Substitutions in a minibinder against a Vallitalea hemerythrin family protein

The target is a hemerythrin family protein from Vallitalea, or possibly one domain of it.

Target sequence: MIKWDDKYVLGIDEIDKQHQHLFEVTAKVAELTEDIGQGIDCYDEFMEILKELVDYTLYHFNFEEQFMTSKGYDEDAYQIHQFEHKLFVKKLKKLSEIDFDEDQYENMNNMLTFLVDWIVHHILVVDAKYVNIA

Starting binder sequence: SEEEKRKEFKAYMREAREVLKEIYDIVRDFIEGNDDGDWFKEDLKNILKYVFKKFLEVLKYYGNGEIDKALKAIKRVVKILERIKEILKILLGQ

The two are predicted to dock like this:
């Protein structure tokens, strides 16, 4: 179960707010994915929250990139961060376009769980390293 | 010494080639294992174009005899390639 923890706080108020919101949306996606795997009919809710996750992730990545620019960015770090963000967003969008059927459900669940875990890792490891640049 | 810096430069050039080969292997394995496995290719092409521009700087400095700048620039290229490899392992590798 994904839960926000004070250890994830980076010390930049707006980024910390966005990370907390990402955790909340990601946790809801994980819960709905588990519910669908148990046969609960929540398809409309799942598709709605997945769209919210994609939209908010795009908003968050754009804010981070603008923040990096405002702090006298390292061009290499910016290019690498953009590359990672673009790949992740495209992978997330491909997941949101999957038609459900019973045989593909387990594979989609595993892929979405991986993507959820990736978002948490990104916040804990990748963004933390980047934000702490002196 | 300049001789030691040229030796170190050649070592980093080999490292860059080795990391590029690892990137190629990751991408090849993913494409061979996935029918619709090229959704990332434009983004990969764009970051590799950026790396190529930085590699041209390496060659310029080395050809001009600016070995300190060439050494710094090739270390930078290796660092970028290693990050690209890490990202691809996570997002393509499983």
């Amino acid at each position: 179960m994904i839960k926000w923890d004070d250890k994830y706080v980076l010390g930049i108020d707006e980024i910390d707010k966005q990370h907390q919101h990402l955790f909340e949306v990601t946790a809801k996606v994980a819960e709905l994915t588990e519910d669908i795997g148990q046969g609960i009919d929540c398809y409309d809710e799942f598709m709605e929250i997945l769209k919210e996750l994609v939209d908010y992730t795009l908003y968050h990545f754009n804010f981070e990139e603008q923040f990096m620019t405002s702090k006298g960015y390292d061009e290499d770090a910016y290019q690498i961060h953009q590359f990672e963000h673009k790949l992740f967003v495209k992978k997330l969008k491909k997941l949101s376009e999957i038609d459900f059927d019973e045989d593909q459900y387990e594979n989609m669940n595993n892929m979405l769980t991986f993507l959820v875990d990736w978002i948490v890792h990104h916040i804990l490891v990748v963004d933390a390293k980047y934000v702490n640049i002196a | 010494s300049e001789e030691e810096k040229r030796k170190e430069f050649k070592a980093y050039m080999r490292e860059a080639r080795e990391v590029l080969k690892e990137i190629y292997d990751i991408v090849r394995d993913f494409i061979e294992g996935n029918d619709d496995g090229d959704w990332f290719k434009e983004d990969l092409k764009n970051i590799l174009k950026y790396v190529f521009k930085k590699f041209l700087e390496v060659l310029k400095y080395y050809g001009n005899g600016e070995i300190d700048k060439a050494l710094k620039a090739i270390k930078r290229v290796v660092k970028i390639l290693e990050r690209i490899k890490e990202i691809l392992k996570i997002l393509l590798g499983q």

All structures and binding outcomes described here are predictions from modeled complexes, not measurements.

Changing leucine 44 to phenylalanine and isoleucine 47 to methionine, both in the binder's second helix, basically leaves predicted binding where it is. Met47 lies against target Gln79 and Phe83 as isoleucine does, while Phe44 only grazes Phe83, which leucine packs against. The starting design remains the reference, the best binder so far.

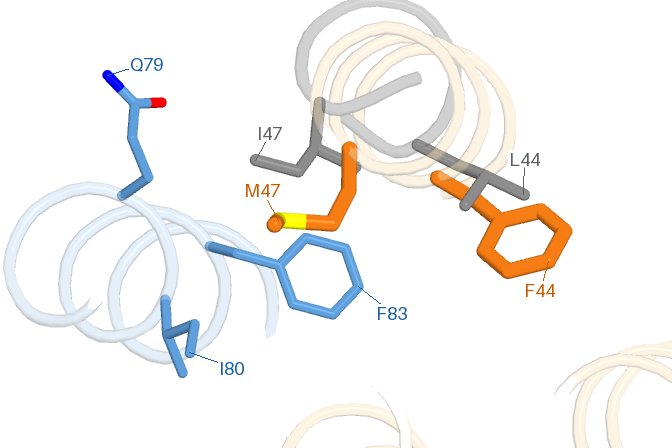
Leucine 44 to phenylalanine and isoleucine 47 to methionine near target Gln79 and Phe83, with old side chains gray, new ones orange and target residues blue. Each close-up shows one of several predicted models, with close polar atoms joined by dashes; some don't hold up in repeat predictions, and the text doesn't count them.

Computationally, the candidate carrying leucine 88 to phenylalanine and leucine 91 to glutamate, in the third helix, binds less well than the reference. Phe88 adds contact with target Leu87, but binder Leu44 loses target Phe83. Glu91 hydrogen-bonds to target Trp118, yet places a charge among target Leu87, Phe88 and Phe114, which may cost more than the bond returns.

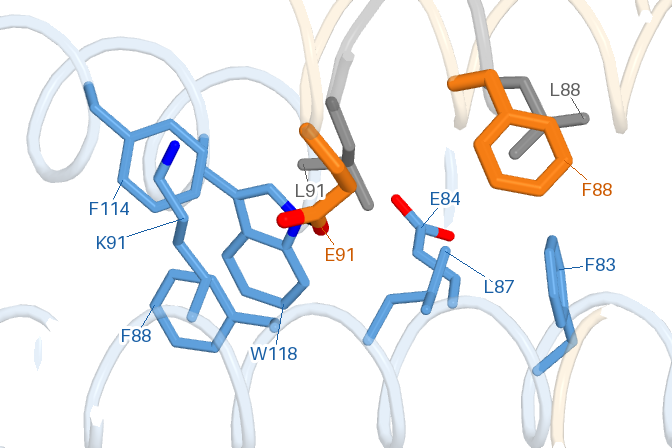
Leucine 88 to phenylalanine and leucine 91 to glutamate, with target Phe83, Leu87, Phe88 and Trp118.

In this model, arginine 76 to tyrosine, also in the third helix, appears to leave the binder far worse at binding. Arginine forms a salt bridge with target Asp76, whereas the tyrosine candidate cannot be placed reliably on the target. A bulky, uncharged ring probably suits this acidic spot poorly.

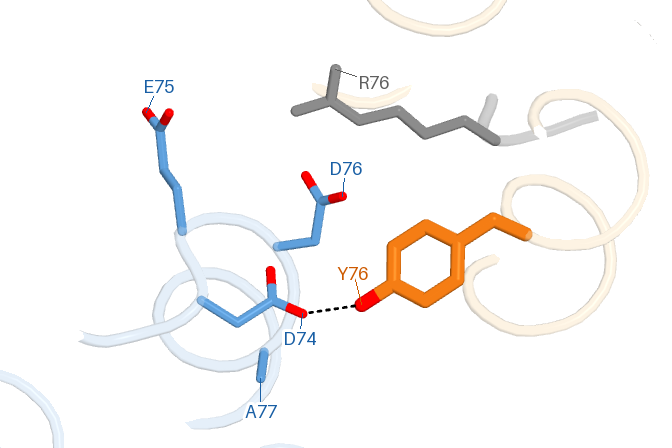
Arginine 76 to tyrosine, with target Asp74, Glu75 and Asp76.

Isoleucine 87 to glutamate with isoleucine 90 to alanine pushes predicted binding downward. Glu87 keeps its contacts with target Phe83 and Glu84 and gains a hydrogen bond to Trp118, but its charge may be repelled by Glu84. Position 90 is marginal before and after. Farther away, binder Asp36 loses its salt bridge with target Lys94.

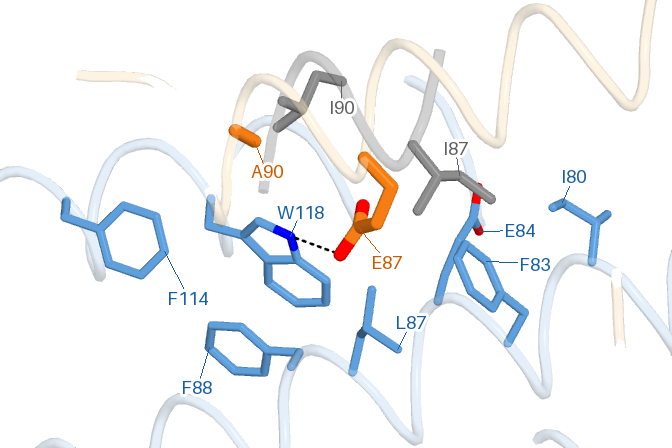
Isoleucine 87 to glutamate and isoleucine 90 to alanine, with target Phe83, Glu84, Phe114 and Trp118.

The candidate carrying only leucine 44 to phenylalanine is computed to bind comparably to the reference. The ring again makes little contact with target Phe83, suggesting that close packing from this position is dispensable.

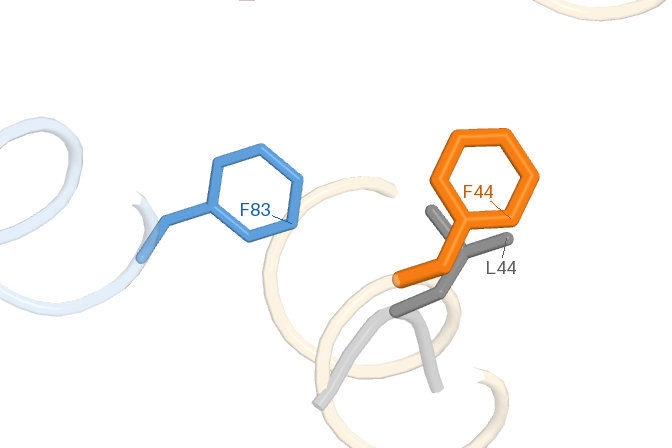
Leucine 44 to phenylalanine, with target Phe83.

In the model, aspartate 36 to glutamate with phenylalanine 40 to valine leaves the binder no better or worse at binding. In the loop before the second helix, the longer acid preserves the salt bridge with target Lys94. The smaller Val40 scarcely reaches target Leu87, and binder Leu44 loses target Phe83, at no evident net cost.

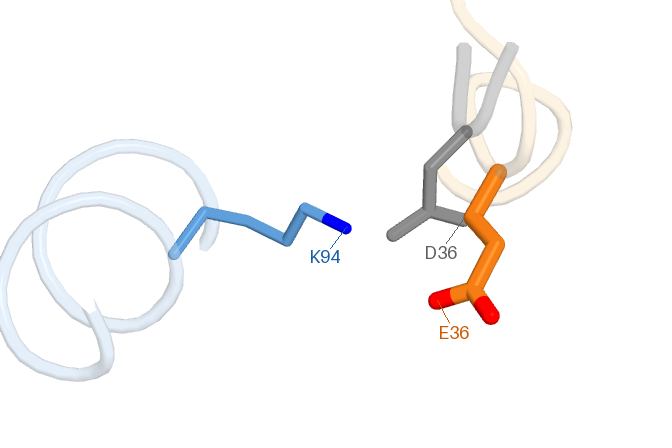
Aspartate 36 to glutamate, with target Lys94.

Lysine 54 to alanine, in the second helix, basically leaves predicted binding unmoved. Alanine gives up the salt bridge with target Glu75 and makes no lasting contact. Exposed charge pairs often contribute little because water competes for both partners, which may be the case here.

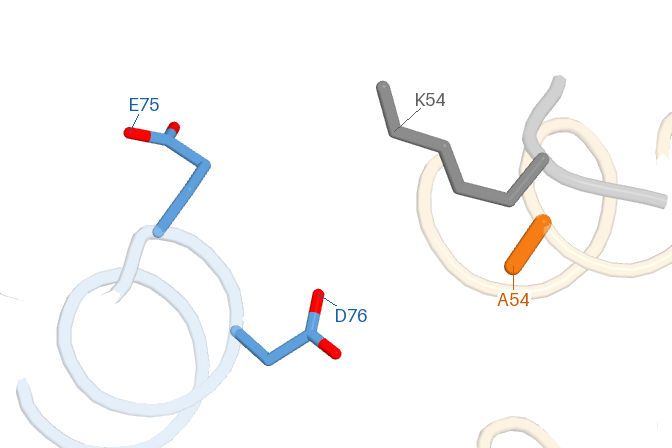
Lysine 54 to alanine, with target Glu75 and Asp76.

Computationally, the candidate carrying arginine 83 to threonine, in the third helix, compares favorably with the reference. Arginine rests on target Ile80, whereas threonine meets target Tyr130. Binder Lys79, Glu86 and Ile87 also gain contacts with target Tyr130, His121 and Val126, respectively. The shorter side chain plausibly lets the helix settle against this additional surface. This candidate becomes the reference.

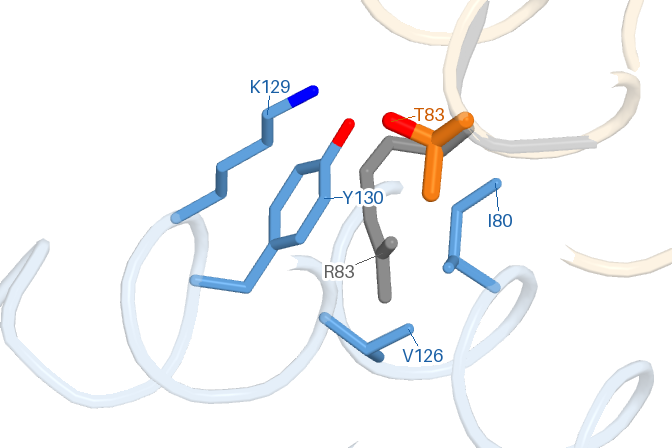
Arginine 83 to threonine, with target Ile80, Val126 and Tyr130, and the old binder laid onto the new pose.

In this model, isoleucine 87 to phenylalanine with leucine 91 to serine appears to weaken binding. Phe87 retains the same target partners, Phe83, Glu84, His121 and Val126. Ser91 keeps target Leu87 and forms a backbone hydrogen bond to Lys91, but no longer reaches Phe88 or Phe114. Lost hydrophobic packing is the likelier cause, although neither substitution is tested alone.

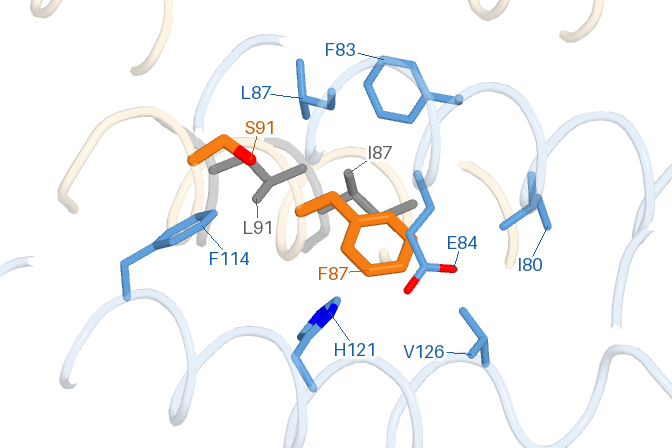
Isoleucine 87 to phenylalanine and leucine 91 to serine, with target Phe83, Leu87, Phe114 and His121.

Tyrosine 50 to arginine with isoleucine 84 to serine pushes predicted binding sharply downward, and the model finds no dependable placement for the binder. In the reference, Tyr50 in the second helix lies against target Glu75, Asp76 and Gln79 and hydrogen-bonds to Asp76, while Ile84 in the third covers target Phe83. Removing either anchor could be responsible.

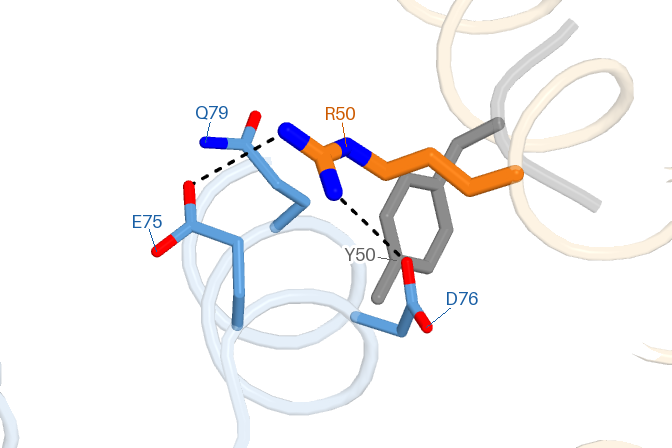
Tyrosine 50 to arginine, with target Glu75, Asp76 and Gln79.

The candidate carrying arginine 76 to leucine and glutamate 86 to methionine is computed to bind less well than the reference. Leucine cannot replace the salt bridges that arginine now makes with target Asp74 and Asp76, and Met86 only brushes target His121. The result is consistent with a preference for a polar partner beside the target's aspartates.

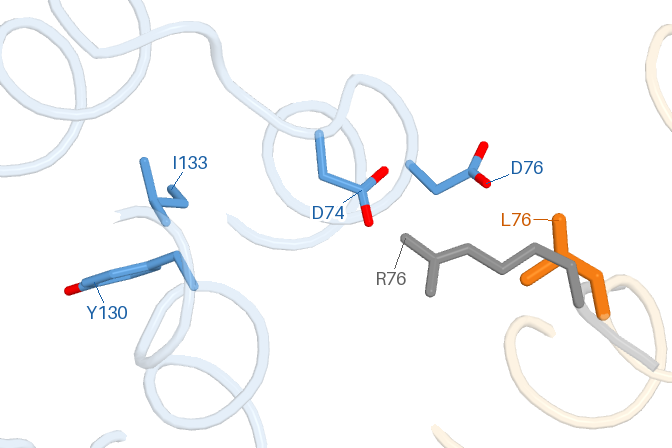
Arginine 76 to leucine, with target Asp74 and Asp76.

In the model, isoleucine 87 to leucine with leucine 88 to methionine makes the binder neither better nor worse at binding. Both positions stay hydrophobic and keep their partners, including target Phe83, which probably explains the tolerance. Binder Lys79 loses target Tyr130 without evident penalty.

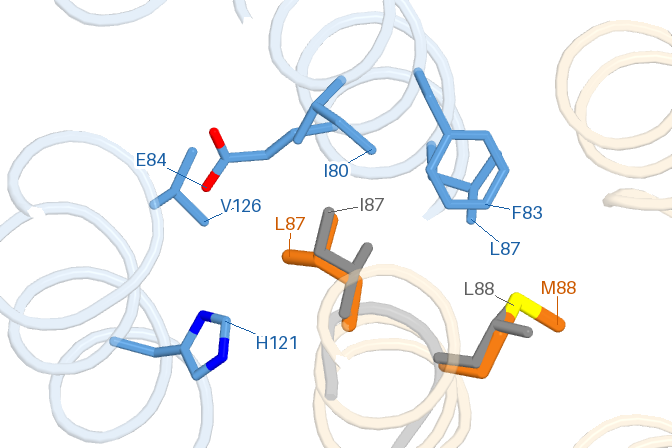
Isoleucine 87 to leucine and leucine 88 to methionine, with target Phe83, Glu84, His121 and Val126.

Isoleucine 84 to leucine with isoleucine 90 to glutamate lowers predicted binding. Leu84 still covers target Phe83. Ile90 in the reference lies against target Asp117, Trp118 and His121; glutamate loses Trp118 and brings a like charge close to Asp117, a plausible source of the decline. Binder Lys54 and Arg76 also lose salt bridges, with target Asp76 and Asp74 respectively.

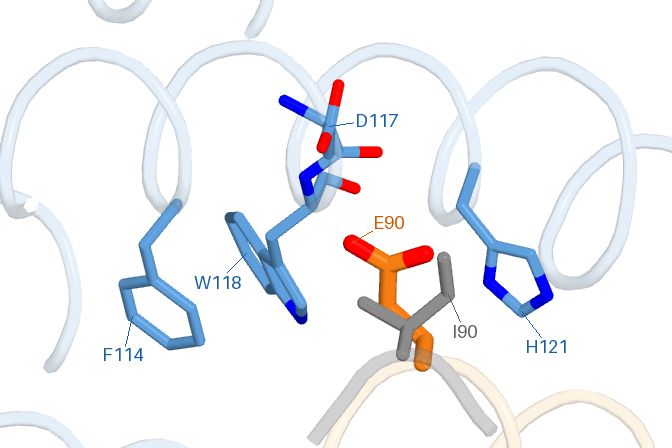
Isoleucine 90 to glutamate, with target Asp117, Trp118 and His121.

Computationally, the candidate carrying tyrosine 50 to glutamate and glutamate 86 to tyrosine compares unfavorably with the reference. Tyr86 adds contact with target Val125 and a backbone hydrogen bond to His121. Glu50, however, loses the packing and hydrogen bonds at target Glu75 and Asp76 and hardly reaches Gln79. An acid seems a poor replacement for the ring beside this acidic patch.

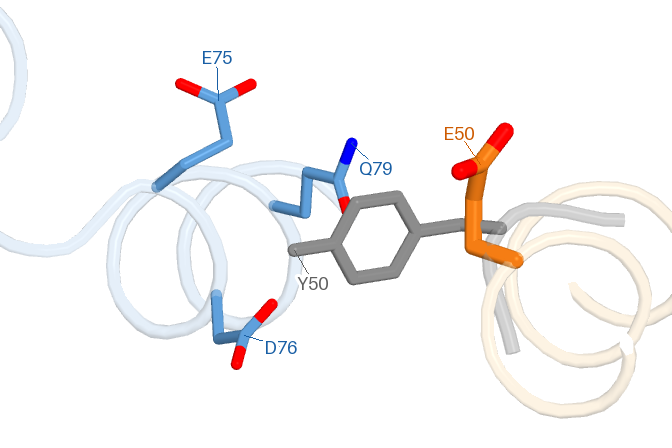
Tyrosine 50 to glutamate, with target Glu75, Asp76 and Gln79.

In this model, lysine 79 to glutamine with isoleucine 80 to tryptophan, both in the third helix, appears to impair binding. Gln79 loses target Tyr130 and only skims Lys129. Trp80 keeps target Asp76 and Ile80, but its bulk may displace the binder, since distant contacts with target Leu87 and Lys94 also disappear.

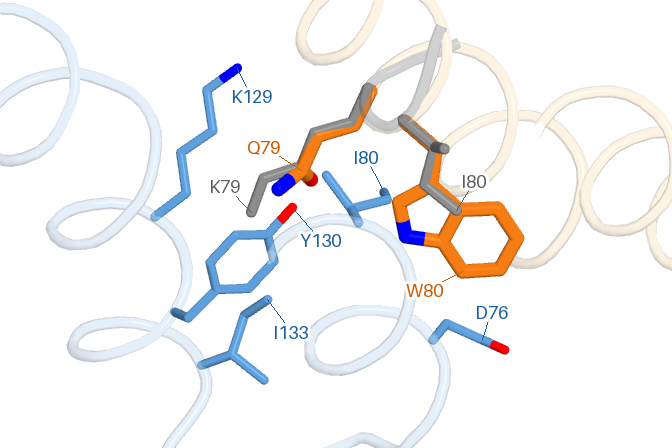
Lysine 79 to glutamine and isoleucine 80 to tryptophan, with target Asp76, Ile80, Lys129 and Tyr130.

Arginine 76 to serine with leucine 91 to tyrosine pushes predicted binding upward. Serine trades the salt bridges for a hydrogen bond to target Asp76. Tyr91 keeps target Leu87, Phe88 and Phe114, extends its packing to Glu84, Lys91 and Trp118, and hydrogen-bonds to Glu84 and Trp118. A ring with a polar tip seems well matched to this aromatic patch and its polar rim, though the gain belongs to the pair. This candidate becomes the reference.

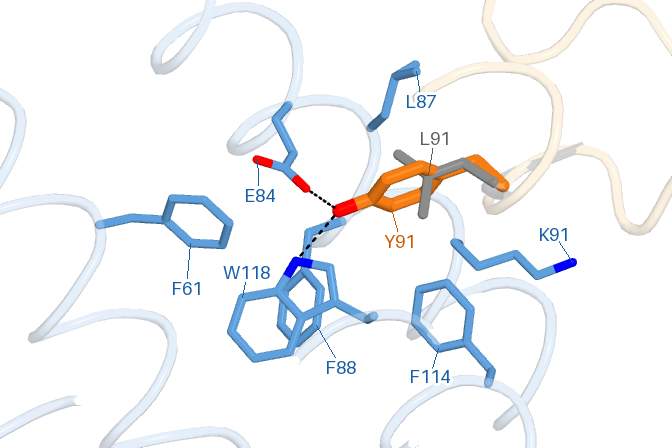
Leucine 91 to tyrosine, with target Glu84, Leu87, Phe88, Phe114 and Trp118.

The candidate carrying lysine 79 to tryptophan and glutamate 86 to glycine is computed to bind better than the reference. Trp79 gives up target Tyr130 and a hydrogen bond to the Lys129 backbone, and instead spans Asp76, Ile80 and Lys129. Gly86 nearly abandons target His121, while binder Ile90 gains target Asp117 and Trp118. The broad ring and a resettled helix may both contribute. This candidate becomes the reference.

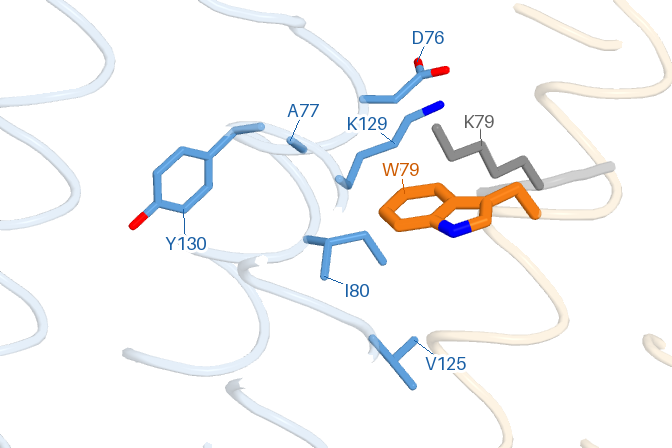
Lysine 79 to tryptophan, with target Asp76, Ile80 and Lys129.

In the model, serine 76 to phenylalanine appears to leave the binder worse at binding. The hydrogen bond to target Asp76 disappears and the ring makes only glancing contact. As with tyrosine and leucine, a large, mostly nonpolar side chain seems ill suited here, so serine stays.

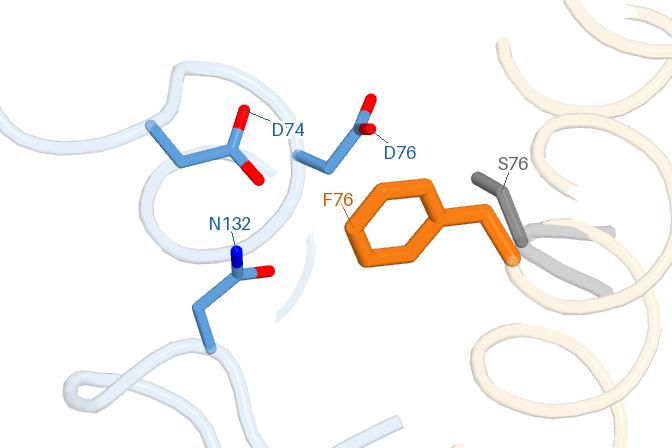
Serine 76 to phenylalanine, with target Asp74 and Asp76.

The best design overall carries arginine 76 to serine, lysine 79 to tryptophan, arginine 83 to threonine, glutamate 86 to glycine and leucine 91 to tyrosine. It is predicted to bind far better than the starting design, with a confidently modeled interface.

Final binder sequence: SEEEKRKEFKAYMREAREVLKEIYDIVRDFIEGNDDGDWFKEDLKNILKYVFKKFLEVLKYYGNGEIDKALKAIKSVVWILETIKGILKIYLGQ

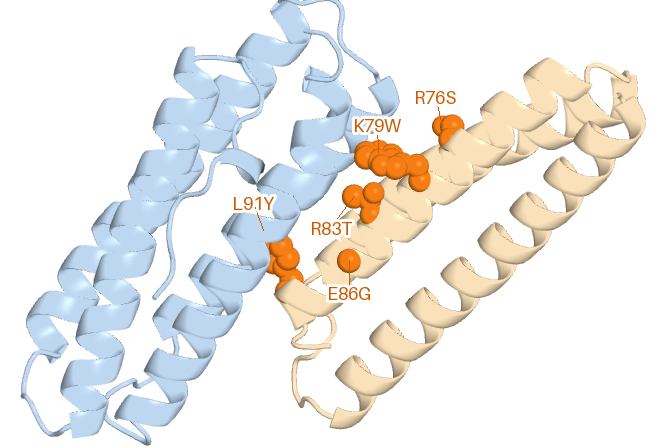
The whole final complex, with the target pale blue, the binder pale orange and side chains that differ from the start as orange spheres.

The predictions favor a binder that covers target Phe83 and Leu87 with hydrophobic side chains, supplied by binder positions 39, 40, 44, 47, 84, 87 and 88 across the designs, with room for conservative exchanges. Binder Asp43 and Asp36 pair with target Lys90 and Lys94 throughout the starting and final designs. At the target's aromatic patch of Phe88, Phe114 and Trp118, the favored residues are tyrosine at binder position 91 and isoleucine at 90. Around target Asp76, they are tyrosine at 50 and a hydrogen-bond donor such as serine or arginine at 76. Compact threonine is favored at 83, and tryptophan at 79 in combination with glycine at 86, while the salt bridge from 54 appears optional.

The predictions argue against aromatic rings at binder position 76. From paired substitutions, and so less certainly, they also disfavor acids at 50, 87, 90 and 91, leucine at 76, tryptophan at 80, arginine at 50, and serine at 84 or 91.